The starting design was an antibody Fv, with heavy (HC) and light (LC) variable domains, modelled against an adhesin from Desulfobacterales, possibly a single domain of it. Every structure and binding outcome described here was computed rather than measured.

Target: MINVSKPAQEQVRMYFEGKEIAPIRIFLNSGGCGGPSLAMALDEKKDTDDVFTFDDIEYVIDKDLLEKAGPVDIDFEGTGFRLESGLKPTGGCTGCSGGTCGS

Starting design: VH: EVQLVESGGGLVQPGGSLRLSCAASGFTFSYYDMNWVRQAPGKGLEWVSYINRAGNTKYYADSVKGRFTISRDNAKNSLYLQMNSLRAEDTAVYYCARYAEVFIGGLLINLFDYWGQGTLVTVSS VL: DIVMTQSPLSLPVTPGEPASISCRSSQSLLYGNGYSLLDWYLQKPGQSPQLLIYLTSFRASGVPDRFSGSGSGTDFTLKISRVEAEDVGVYYCMQNAELPTFGQGTRLEIK

Numbering is sequential along each chain. HC CDR-H1 lay against target Glu20, Ala22, Pro23 and Leu42 to Glu44, while CDR-H3 reached the target's helical Tyr15 and strand residues Ala39, Met40 and Phe81. LC CDR-L2 and framework Tyr54 met the target loop from Asn29 to Gly32. Each variant was compared with the baseline, the best design up to that point.

## Variant 1: HC Y31W

HC Y31W, in CDR-H1, was predicted to bind far more tightly. The tyrosine had packed against target Ala22, Pro23, Asp43 and Glu44. Tryptophan kept these contacts and added packing and a hydrogen bond to target Glu20, probably because the indole offers a broader face and an NH donor. Nearby, HC Arg53 traded its hydrogen bond to the target Glu20 backbone for one to target Tyr15. This variant became the baseline.

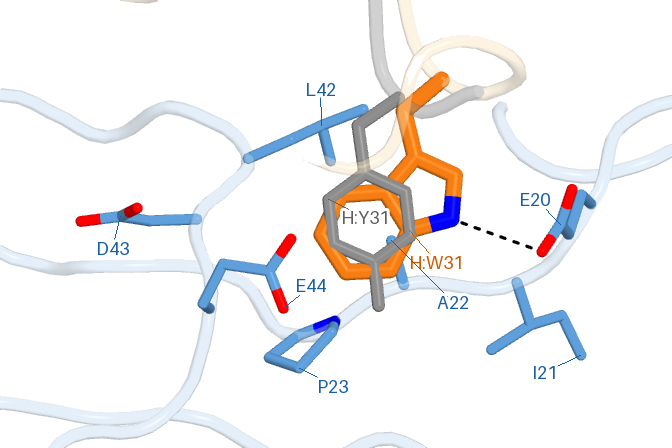
HC Y31W, with the old side chain in gray, the new one in orange and target residues, including Glu20, Ala22, Pro23 and Glu44, in blue. Throughout, dashed lines are the polar contacts of just the one model drawn; a bond that most other predictions lack is treated as absent in the text.

## Variant 2: HC Y32Q + LC F58W

With HC Y32Q + LC F58W, predicted binding was weaker. In CDR-H1, glutamine only grazed target Leu42, whose backbone the tyrosine had hydrogen-bonded, and the bond from HC Arg53 to target Tyr15 also disappeared. In CDR-L2, tryptophan extended the packing on target Gly31 and Gly32 to Ser30 and Ser37. The lost bonds may have outweighed that gain, but neither substitution was tested alone.

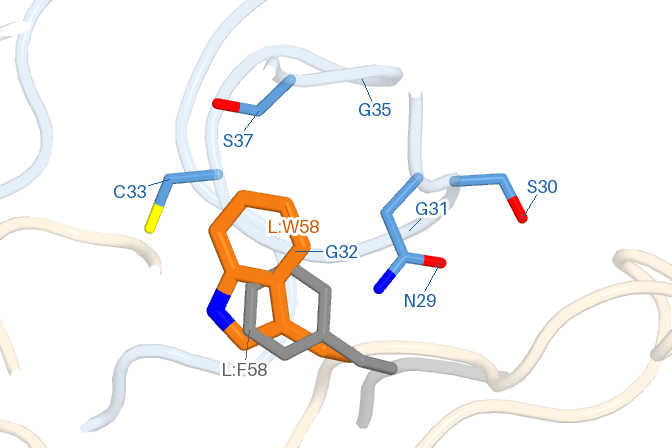
LC F58W beside target Ser30, Gly31, Gly32 and Ser37.

## Variant 3: LC Y54E

LC Y54E was predicted to bind more weakly. Glutamate preserved this framework position's hydrogen bond to target Asn29 but not the tyrosine's packing against it. Replacing an aromatic ring with a charged group may have been the cost, which new Asn29 contacts from LC Phe58 and Arg59 did not offset.

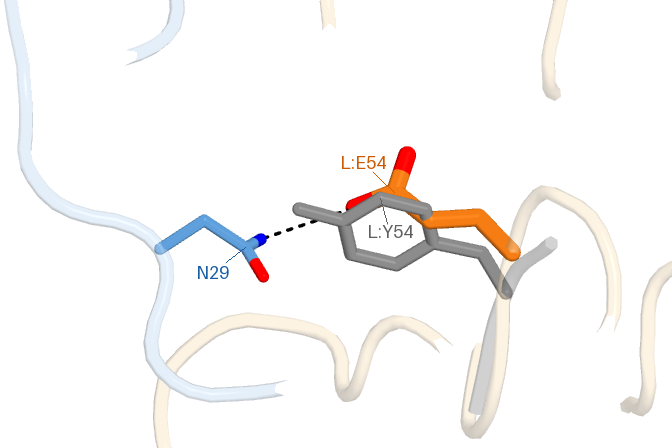
LC Y54E beside target Asn29.

## Variant 4: HC V102S + LC Y35I

HC V102S + LC Y35I gave much weaker predicted binding, and the complex could not be modelled reliably. HC Val102, in CDR-H3, had lightly touched target Phe27, Ala39, Met40 and Ala41, while LC Tyr35, in CDR-L1, had no consistent contact. Serine may suit that nonpolar patch poorly, although either substitution could have been responsible.

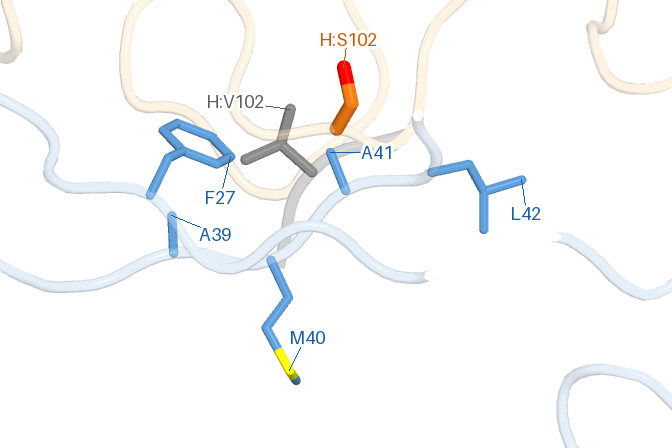
HC V102S, laid onto the baseline pose, with target Phe27, Ala39, Met40 and Ala41.

## Variant 5: LC G32K

LC G32K left predicted binding about the same. Neither glycine nor lysine at this CDR-L1 position made lasting contact with the target, so the added charge presumably had nothing to act on. The baseline was retained.

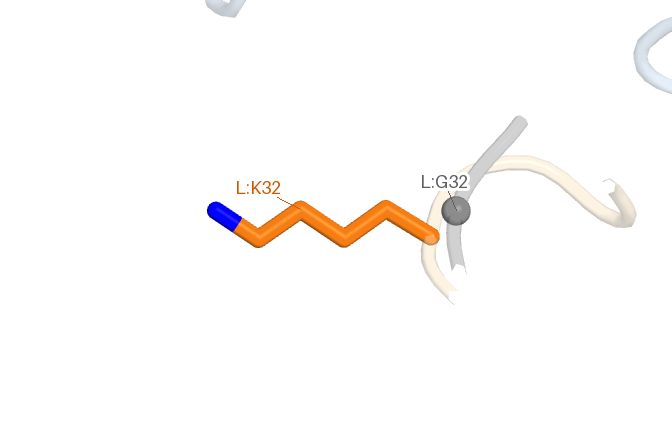
LC G32K, with no target residue close enough to be drawn.

## Variant 6: HC S30K + HC E101I

For HC S30K + HC E101I, the prediction was far weaker binding. In CDR-H1, lysine replaced serine's hydrogen bond to target Glu20 with a salt bridge. In CDR-H3, isoleucine still packed on target Tyr15 but could not keep glutamate's hydrogen bond to it. It also packed on target Leu42 and bonded to its backbone, while HC Tyr32 lost its own bond there and HC Arg53 lost its bond to target Tyr15. Disruption of this polar network is a plausible cause, though the two substitutions were not separated.

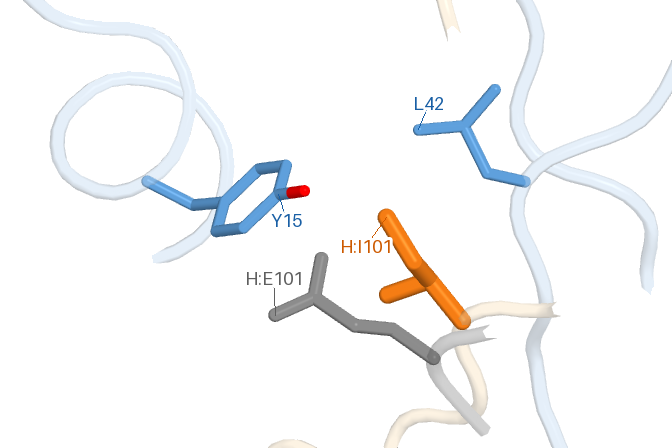
HC E101I with target Tyr15 and Leu42.

## Variant 7: HC G106I

HC G106I was predicted to bind much more weakly. This CDR-H3 glycine had only brushed target Gly80 and Phe81. Isoleucine packed on target Gly80, and HC Gly105 gained a backbone bond to target Phe81, but HC Ile104 came away from target Asn29 and Ala39. The bulky, branched side chain may have pushed the loop out of its fit.

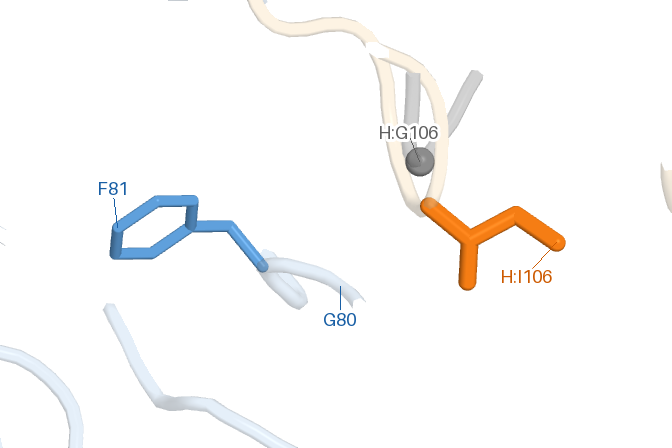
HC G106I against target Gly80 and Phe81.

## Variant 8: LC Y54W

After LC Y54W, predicted binding was essentially unchanged, so the baseline stayed. Tryptophan packed on target Asn29 without the tyrosine's hydrogen bond, suggesting that the bond was dispensable when an aromatic ring remained.

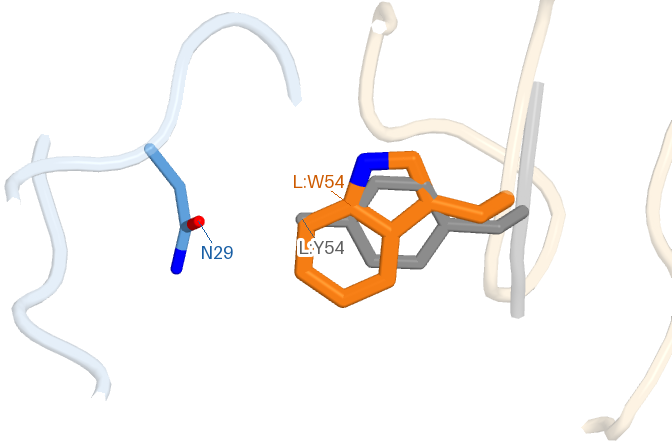
LC Y54W beside target Asn29.

## Variant 9: HC W31K + LC F58Q

HC W31K + LC F58Q was predicted to bind far more weakly, with no dependable pose. The pair removed the indole spanning target Glu20 to Glu44 and the phenyl ring resting on target Gly31 and Gly32. Flexible polar side chains probably replace such flat surfaces poorly, even with acidic neighbours available to the lysine. Each substitution's share was unknown.

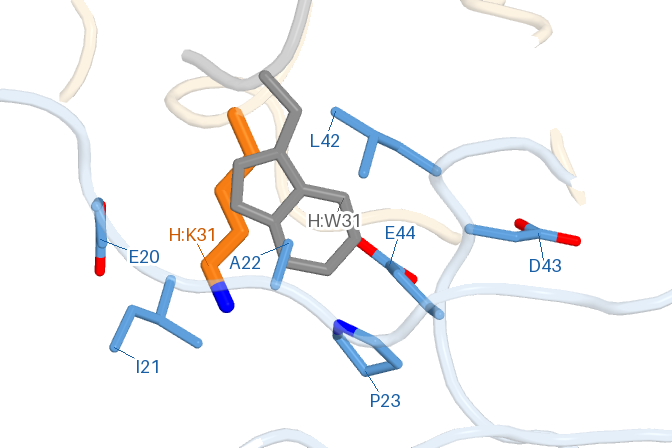
HC W31K with target Glu20, Ala22, Pro23, Asp43 and Glu44.

## Variant 10: LC R59K

LC R59K made no appreciable difference to predicted binding and was not kept. In the baseline, this CDR-L2 arginine only skimmed target Asn29 to Gly31. Lysine hydrogen-bonded to target Asn29 and Ser30 through its backbone, which may explain why the side chain mattered little.

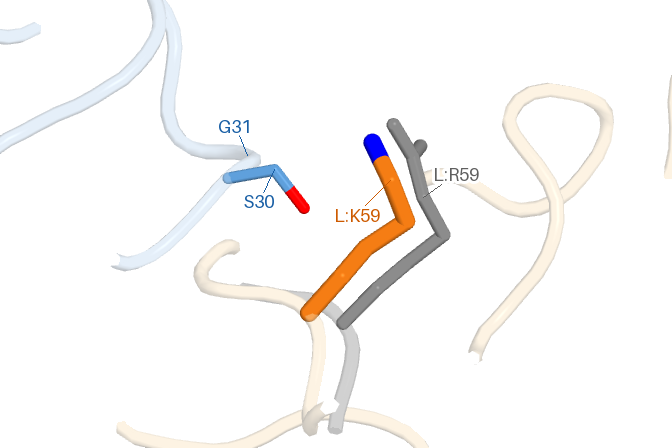
LC R59K near target Ser30 and Gly31.

## Variant 11: HC F103V

HC F103V was predicted to bind about as tightly as the baseline, which remained in place. Valine kept this CDR-H3 position's backbone bond to target Met40 and its packing on target Met40 and Phe81, losing only Leu83. A smaller hydrophobic side chain apparently sufficed.

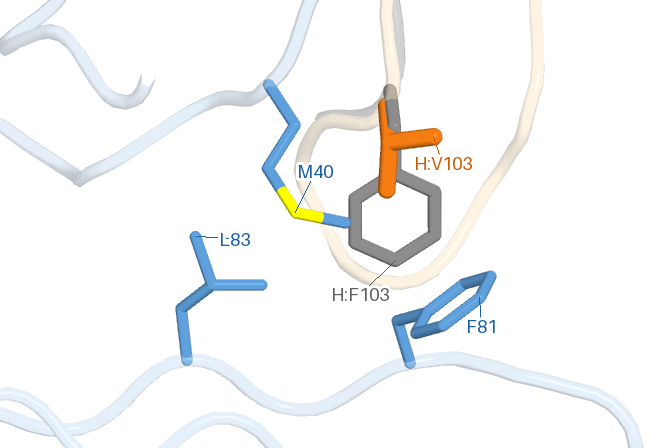
HC F103V with target Met40, Phe81 and Leu83.

## Variant 12: LC Y54G + LC L55F

With LC Y54G + LC L55F, predicted binding became much weaker. Glycine gave up both the packing and the hydrogen bond to target Asn29, and LC position 55, in CDR-L2, made no stable contact before or after. The pose shifted, and LC Phe58 left target Gly31. Losing the tyrosine is a likely cause, but the added phenylalanine could have contributed.

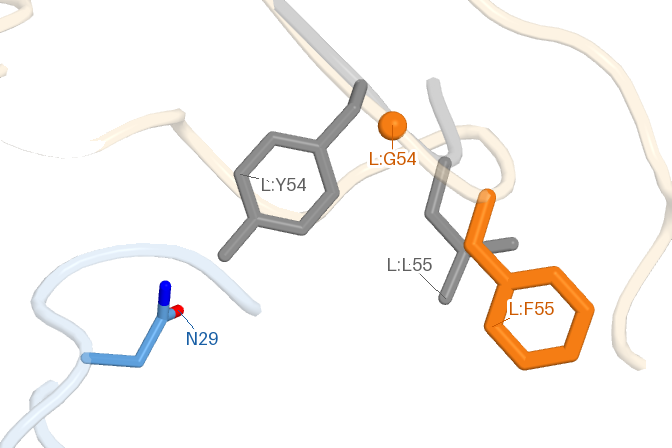
LC Y54G + LC L55F near target Asn29.

## Variant 13: LC Y54H + LC S57Y

LC Y54H + LC S57Y was predicted to bind neither more tightly nor more weakly, and was set aside. Histidine kept the hydrogen bond to target Asn29 but not the packing. In CDR-L2, tyrosine retained serine's backbone bond to target Gly32 and added packing on target Cys33 and Cys96. Both may have been neutral, or their effects may have cancelled.

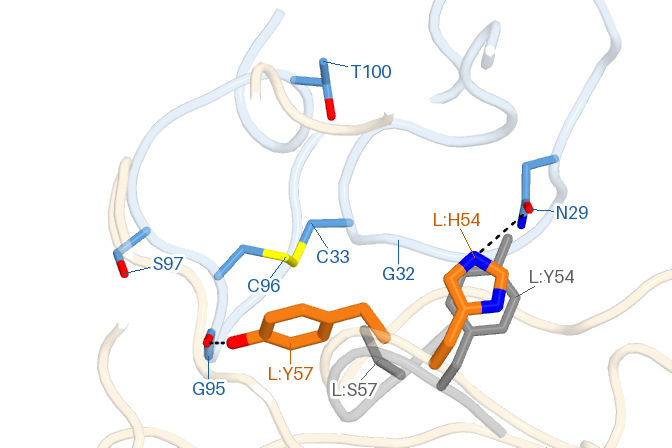
LC Y54H + LC S57Y with target Asn29, Gly32, Cys33 and Cys96.

## Variant 14: LC S57N

Predicted binding held steady with LC S57N, and the baseline was kept. Asparagine made the same backbone bond to target Gly32 as serine, a contact that needs no particular side chain.

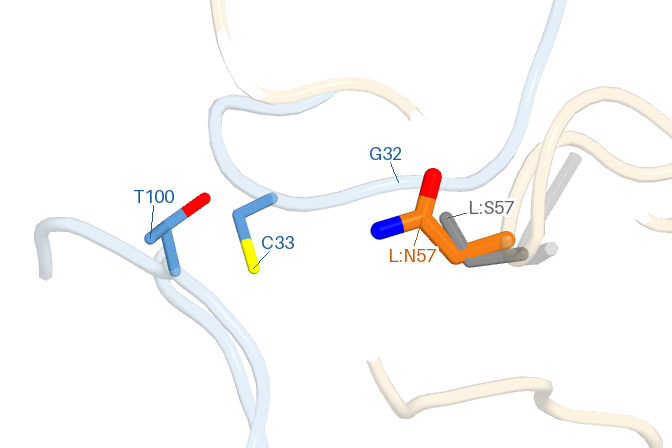
LC S57N near target Gly32, Cys33 and Thr100.

## Variant 15: HC A100Q + HC G106P

HC A100Q + HC G106P, both in CDR-H3, was predicted to bind more tightly. Where alanine had made no consistent contact, glutamine packed on target Ala41 and hydrogen-bonded to the target Leu42 backbone. Proline lightly touched target Thr79 and Gly80. HC Gly105 gained a backbone bond to target Phe81, and HC Val102 and Leu108 packed on target Phe27 and Tyr15, respectively.

As with G106I, HC Ile104 left target Asn29, but here it stayed on Ala39. Glutamine's reach and a loop stiffened by compact proline could each have helped, though neither was isolated. Both substitutions were kept.

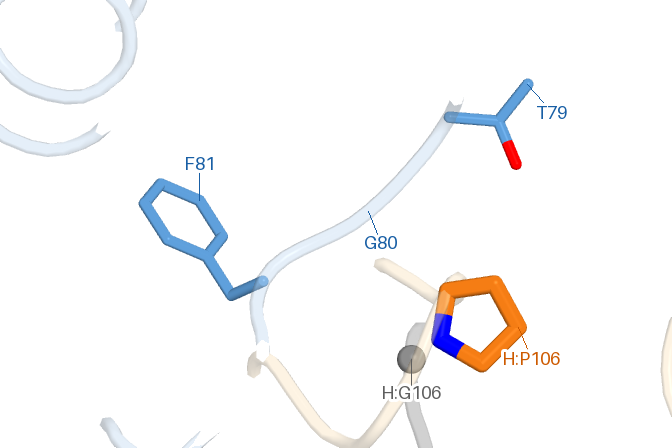
HC G106P beside target Thr79, Gly80 and Phe81.

## Final design and target preferences

The best design carried HC Y31W + HC A100Q + HC G106P. It was predicted to bind far more tightly than the start, with a confidently modelled interface.

Final design: VH: EVQLVESGGGLVQPGGSLRLSCAASGFTFSWYDMNWVRQAPGKGLEWVSYINRAGNTKYYADSVKGRFTISRDNAKNSLYLQMNSLRAEDTAVYYCARYQEVFIGPLLINLFDYWGQGTLVTVSS VL: DIVMTQSPLSLPVTPGEPASISCRSSQSLLYGNGYSLLDWYLQKPGQSPQLLIYLTSFRASGVPDRFSGSGSGTDFTLKISRVEAEDVGVYYCMQNAELPTFGQGTRLEIK

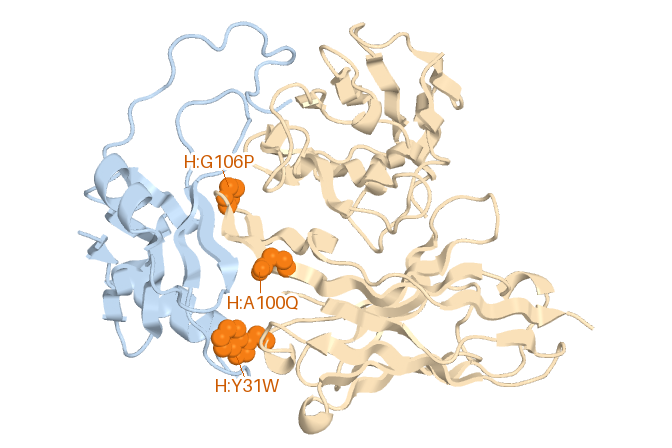
The final complex, with the target in pale blue, the binder in pale orange and side chains differing from the start as orange spheres.

The predictions favored a large aromatic donor at HC 31, covering target Glu20, Ala22, Pro23 and Glu44. Around it, they favored retaining hydrogen bonds from HC Tyr32 and Gln100 to the target Leu42 backbone, and from HC Glu101 and Arg53 to target Tyr15. Nonpolar side chains at HC 102 to 104 suited the target's strands, with valine or phenylalanine serving at 103. HC 106 accommodated glycine or, alongside Gln100, proline.

On the LC, the predictions favored an aromatic ring at 54 beside target Asn29 and were consistent with keeping another at 58 over the target's glycines. LC 57 and 59 bonded through their backbones and tolerated the substitutions tried. The predictions argued against isoleucine at HC 106, glutamate at LC 54 and, less certainly because the changes came in pairs, stripping away interface aromatics or trading established hydrogen bonds for new contacts.